Target, deoxycytidylate deaminase from Clupeocephala: MASPSGSSADGSGKAQEAPQTSEKAREVLADDYYFMGIAGLAAKKSKDPMTQVGACIVNQEKKIVGVGYNGMPRDSKNLPWSRNAEKEEAERKYLYVCHAELNAIMNKNSADLKGCTMYVTLFPCNECAKLILQAGIKEVVYFSEKNDTPASTAASKKMLEDAAVPLRKFEPKEAIVIDFSKLQHHSAK

Starting minibinder, 67 residues: GSEMTFGEMVFQAAADVVSFFYPDENLRVEAEEEEDEDGNTVYTFRFYNEDDELIDEITVSDKDFEQ

Structure prediction before any mutation:
Amino acid sequence: MASPSGSSADGSGKAQEAPQTSEKAREVLADDYYFMGIAGLAAKKSKDPMTQVGACIVNQEKKIVGVGYNGMPRDSKNLPWSRNAEKEEAERKYLYVCHAELNAIMNKNSADLKGCTMYVTLFPCNECAKLILQAGIKEVVYFSEKNDTPASTAASKKMLEDAAVPLRKFEPKEAIVIDFSKLQHHSAK
Amino acid sequence: GSEMTFGEMVFQAAADVVSFFYPDENLRVEAEEEEDEDGNTVYTFRFYNEDDELIDEITVSDKDFEQ
């Protein structure tokens, strides 16, 4: 644990970081698989017929302190799931649905979320980026990204970059060794 | 060692998700594996309380991680 982060303070031009770097990289990969798996399984609890999203918040001790999935507000009964463009205003789900990020933050079982990492299956929208920042979350790891709302995506990236909150895509290439990548199916043309 | 197989990861993750939502329950989990009509492997995790009542169920498929 003498060099846990691979600090740039090492003045050796040929520093032998491979053993420690490989071990550190393996630990990060195992954590990413596990916590993104938590987010993915949380997503399966969503009753959204079109898009199921999950999120998992982890503190610096690698303990899960928040889990959420997208769904209607607590105790609601008759809110619409429709995305029908012909049903404007109050009949479209986007006005009512609580995003996985919001629910994970609100479901926290810790006093606060400062310094935590959020794992989320879908890149956070601009509104959730605000919540992530206000909660004190310091890193976001995401699985996929949709380009159906480019202005929202750009705003999220801008807010998180401006606040120096790393956005890191989960890249499961090491799951090939564990068969995880076979289930992910990399886009190869 | 911190290396886990995919199956071990999914099983542990399902248990942790359900335990997060039912923190005061002493839950037993059973896993079922089957194949769907398209040949995908489907896992069903069923969570029971100490009275053997089904408390929660999570179903996941090989395809759930394809985006």

The site combines a helical stretch of the target, bearing Y34, I38, L41, K44 and K45, with a strand running from V65 to Y69. The binder's first helix lies against the nonpolar parts of both, while its D56 and D64 form salt bridges with target K45 and K44, respectively. All complexes here are modeled, and the binding outcomes drawn from them are predictions, not measurements.

Each mutant is made from, and compared with, the parent: the best binder so far.

Problem: Is predicted binding up, down or flat after V29→L?

Solution: Up, and this mutant becomes the parent. Neither side chain at this first-strand position holds a contact with the target. The binder shifts, however: its I58 meets target K45, while M9 leaves target Y33 and D16 leaves target I38. The benefit is probably indirect.

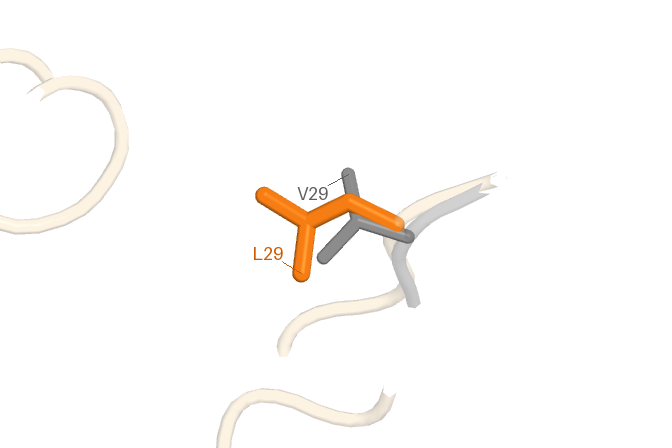
V29→L, with the old side chain gray and the new one orange; target residues, blue in other close-ups, are too distant to appear. The close-ups each come from a single predicted structure, whose polar contacts are dashed; the text goes by what most predictions agree on, which may be fewer bonds.

Problem: Is it correct to say that F20→M outperforms the parent?

Solution: No; it is predicted to underperform by far. In the binder's helix, F20 rests against target V65, G66, V67, N107 and N109. Methionine yields no reliable complex, suggesting that a flexible chain cannot replace a flat ring here.

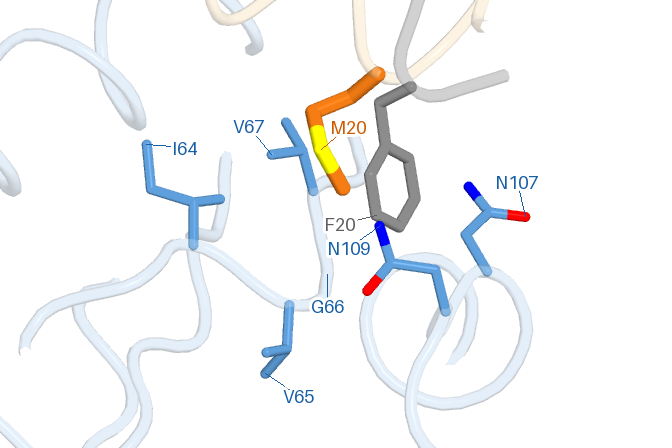
F20→M beside target V65, G66, V67 and N107.

Problem: After V17→F, does the binder bind more or less avidly?

Solution: Far less avidly, the prediction says. Helix residue V17 fits against target I38 and A42. The mutant cannot be placed with confidence, perhaps because the ring is too large for that space.

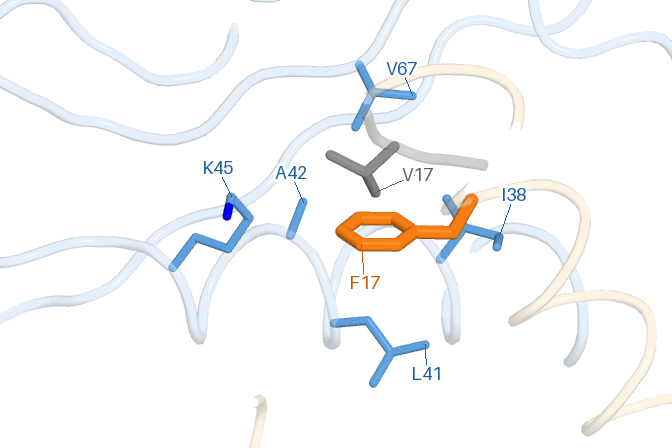
V17→F with target I38, L41 and A42.

Problem: Up, down or flat: modeled binding after V10→L?

Solution: Up, and the replacement is kept. This helix position touches target L41 before and after, but the binder resettles and its Q12 gains a backbone hydrogen bond with target Y34. The longer leucine may seat the helix more favorably.

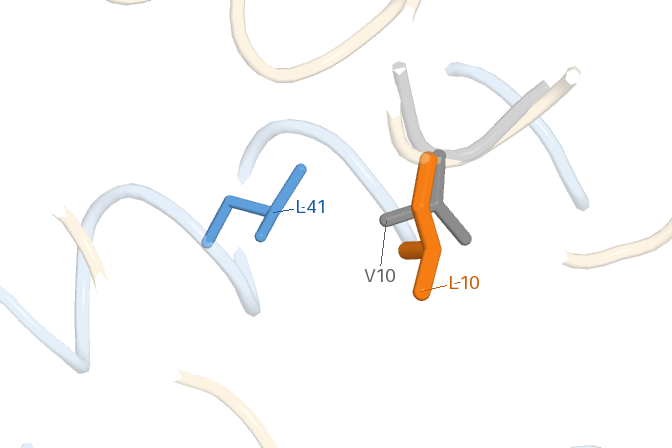
V10→L next to target L41.

Problem: Does D56→P outperform the parent?

Solution: No; its predicted binding is far worse. D56, in the third strand, pairs with target K45, and the mutant has no dependable fit. Proline removes both the charge and a backbone hydrogen-bond donor, so either the lost salt bridge or a disturbed strand could be responsible.

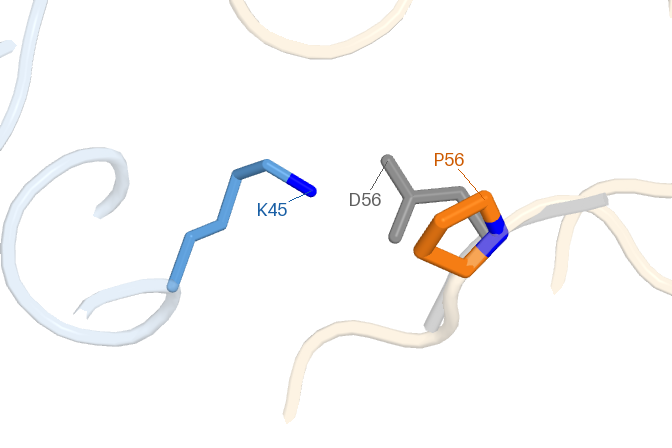
D56→P beside target K45.

Problem: Does F65→I make binding more or less avid?

Solution: Less avid, in the model. Neither loop residue keeps a steady hold on the target, but the binder moves and its V60 loses target K44. The ring may help position this end of the binder.

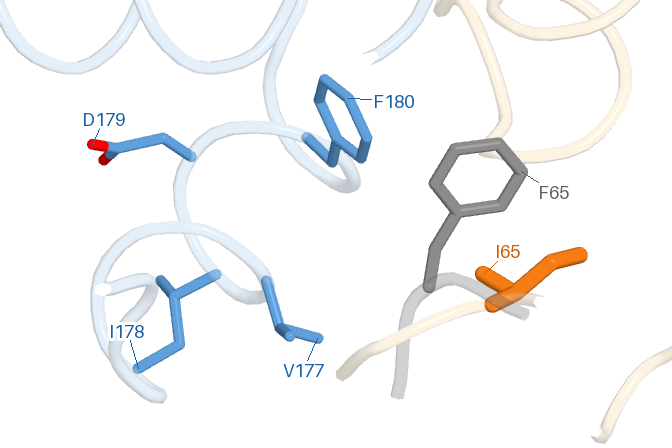
F65→I near target V177 through F180.

Problem: Is expected binding up, down or flat after E66→F?

Solution: Flat, so the parent stays. The loop glutamate has no lasting target contact, whereas phenylalanine reaches target Y33, P172 and E174 as the binder shifts. Added contact need not bring a gain.

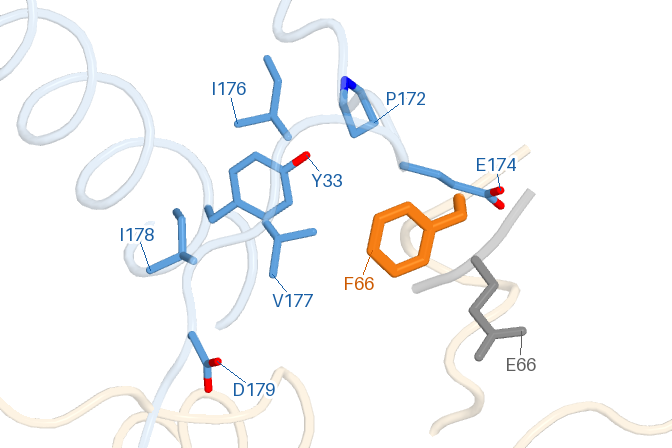
E66→F with target Y33, P172 and E174.

Problem: Is it correct that A14→Y outperforms the parent?

Solution: No; it falls far behind in predicted binding. Helix residue A14 only grazes target L41. Tyrosine leaves the placement uncertain, which suggests there is little room for bulk.

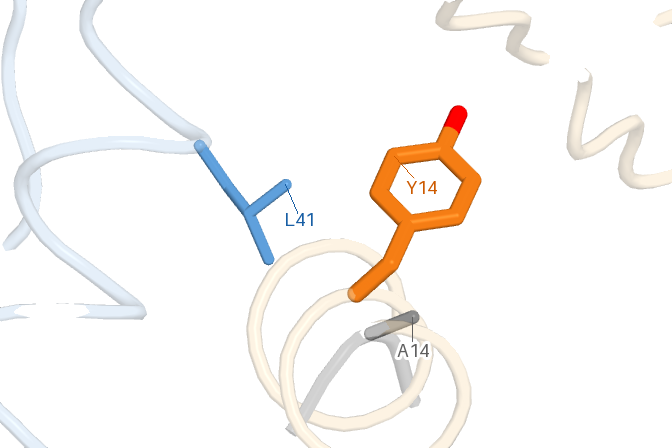
A14→Y next to target L41.

Problem: After F20→S, is the target bound more or less avidly?

Solution: Much less avidly, by prediction, and no convincing complex emerges. Small, polar serine probably cannot cover target V65 through V67 as the ring does.

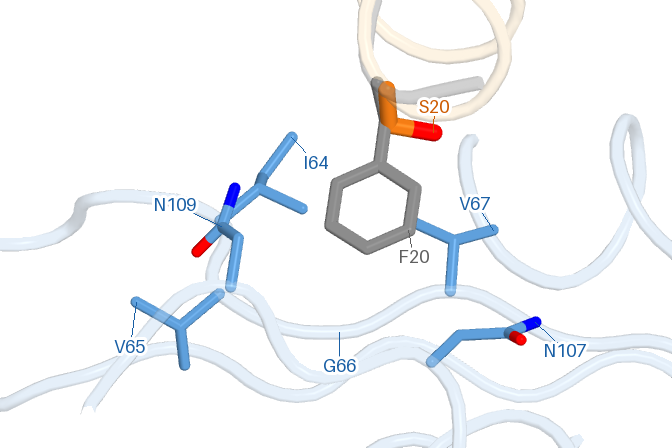
F20→S facing target I64 through V67.

Problem: Up, down or flat: computed binding after F20→E?

Solution: Far down, with no trustworthy placement. Glutamate would bring a charge to the largely nonpolar target strand patch that the ring covers, where shedding water is likely costly.

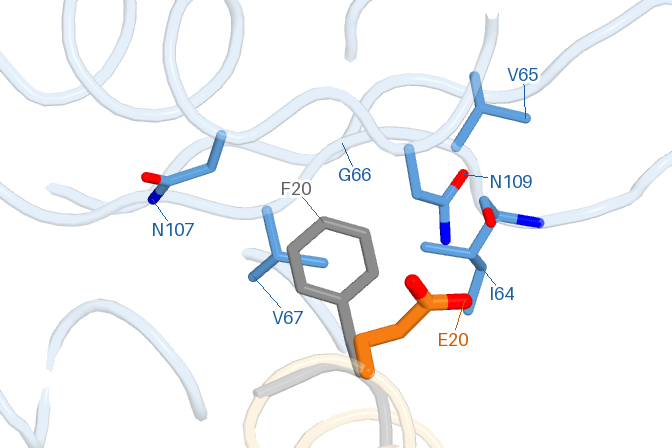
F20→E with target V65, V67, N107 and N109.

Problem: Does F20→L + F65→I outperform the parent?

Solution: No; the pair is predicted to do far worse, and its fit is unresolved. The binder gives up one ring on the target strand and another with no steady partner. F65→I alone is a milder setback, so leucine probably adds harm despite being hydrophobic.

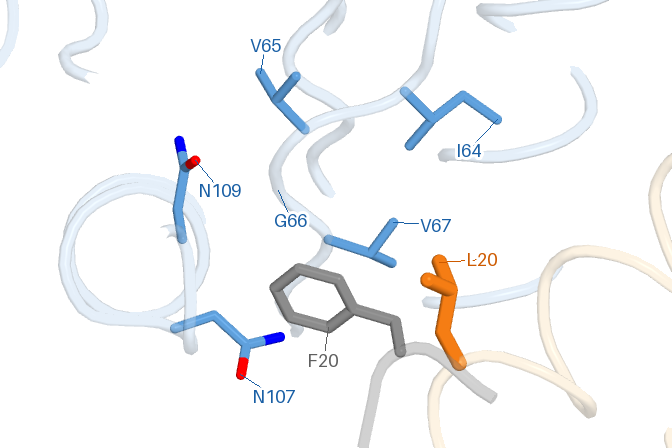
F20→L, from the double mutant, beside target V65 through V67.

Problem: With F65→V, is binding more or less avid?

Solution: Far less avid, the model suggests. The binder shifts, yet neither residue maintains a target contact, so the contacts do not explain the size of the drop.

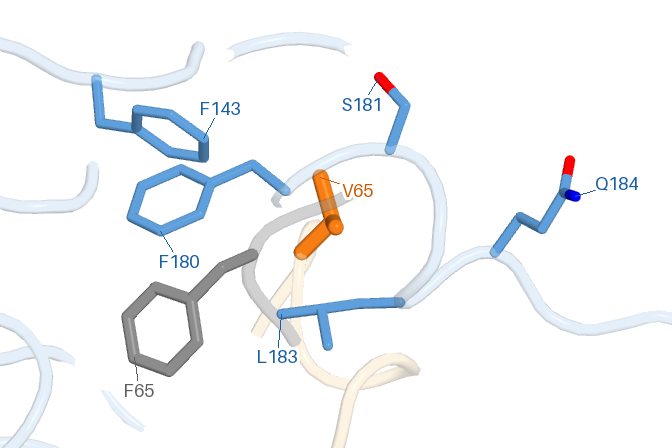
F65→V near target F143, F180 and L183.

Problem: Does Y43→H send predicted binding up or down, or leave it flat?

Solution: Up, and the mutant becomes the parent. Neither tyrosine nor histidine at this second-strand position steadily engages the target. The binder repositions, but no particular contact accounts for the gain.

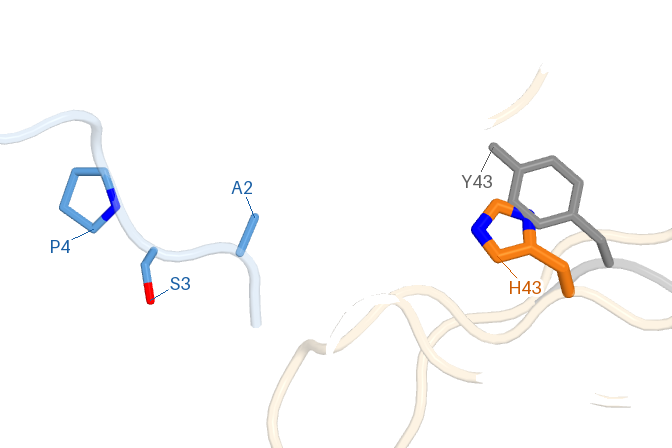
Y43→H with target A2, S3 and P4.

Problem: Is it correct to say that E66→R outperforms the parent?

Solution: No; predicted performance is on par, and the parent stays. Glutamate brushes target F143, while arginine brushes both F143 and E174. Such light contact may explain why reversing the charge matters little.

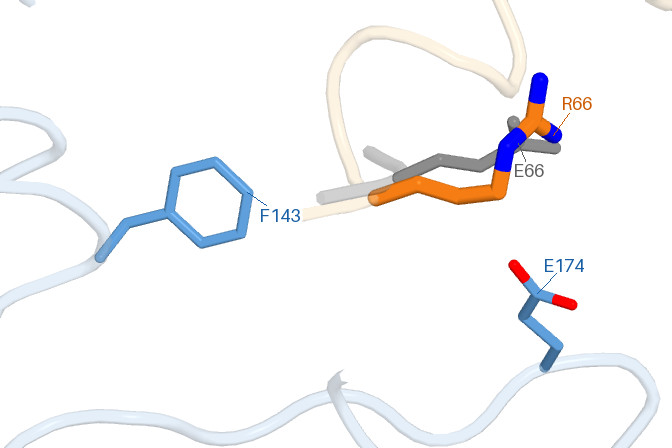
E66→R near target F143 and E174.

Problem: After E3→Y + E66→R, does the binder bind more or less avidly?

Solution: More avidly, by prediction, and both replacements carry forward. Loop position 3 trades target V177 for D179, R66 skims target P172 and E174 as well as F143, and binder L10 loses target L41. Since E66→R alone is neutral, tyrosine probably helps, alone or with arginine, perhaps by removing a negative charge near the acidic D179.

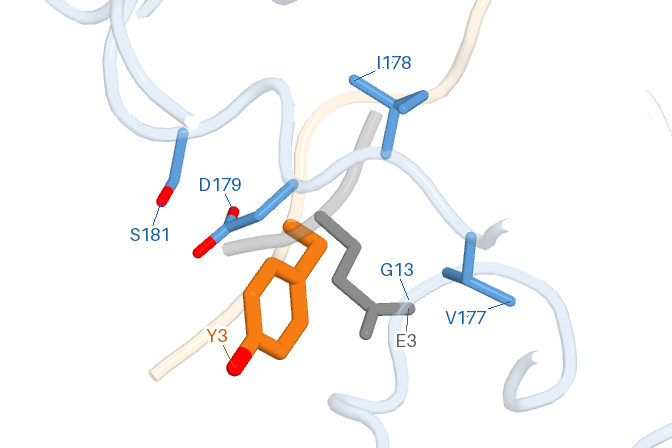
E3→Y, from the double mutant, beside target V177 and D179.

Problem: Up, down or flat: modeled binding after F20→T?

Solution: Far down, without a credible complex. Short, polar threonine presumably cannot match the ring's reach across the target strand to N107 and N109.

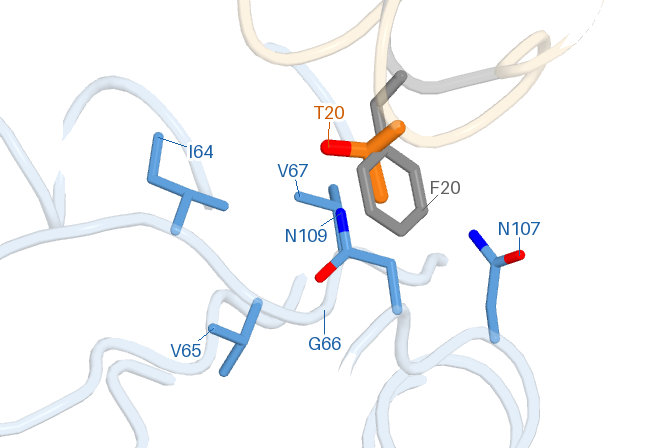
F20→T facing target V65, G66, V67 and N109.

Problem: Does F65→P outperform the parent?

Solution: No; it is expected to bind far worse. In this parent, F65 lies against target G37 and G40, whose lack of side chains leaves room for a ring. Proline gives no reliable fit, possibly because it removes that ring and constrains the loop.

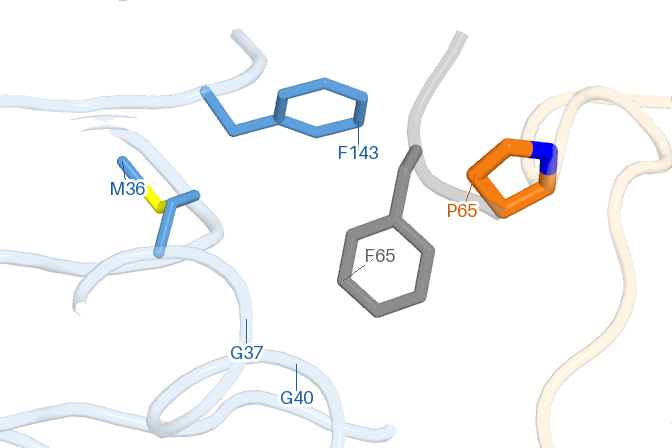
F65→P with target M36, G37, G40 and F143.

The best design carries E3→Y + V10→L + V29→L + Y43→H + E66→R. Its modeled interface is confident, and its predicted binding is far better than that of the start.

Final sequence: GSYMTFGEMLFQAAADVVSFFYPDENLRLEAEEEEDEDGNTVHTFRFYNEDDELIDEITVSDKDFRQ

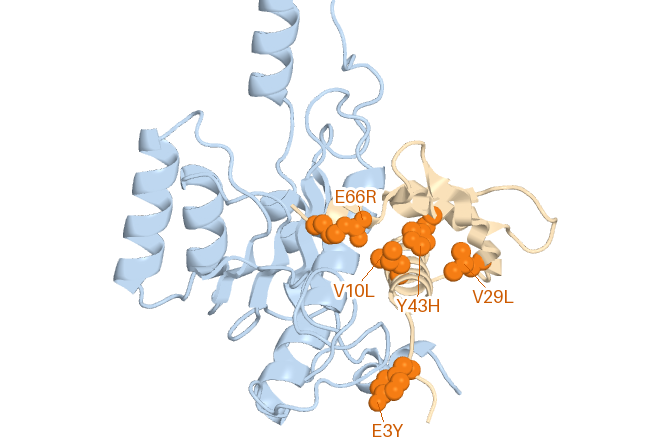
The final complex, with the target pale blue, the binder pale orange and the replaced side chains as orange spheres.

For this target, the predictions favor a binder helix with a closely fitted nonpolar face. Binder F20 and F21 cover the target strand, M9, A13 and V17 meet the patch formed by target Y34 and I38, and D16 hydrogen-bonds to target Y34. Position 20 favors phenylalanine over every alternative tried, while 14 and 17 favor small side chains over aromatic ones.

Alongside the helix, the models pair acidic binder D56 and D64 with target K45 and K44, and set hydrophobic binder F45, I58 and V60 on target L41. They favor phenylalanine at binder position 65, leucine at 10 and 29, histidine at 43, and tyrosine at 3, tested only with R66. Position 66 itself tolerates varied chemistry. The predictions argue against losing the ring at 20 or 65, crowding 14 or 17, and putting proline at 56.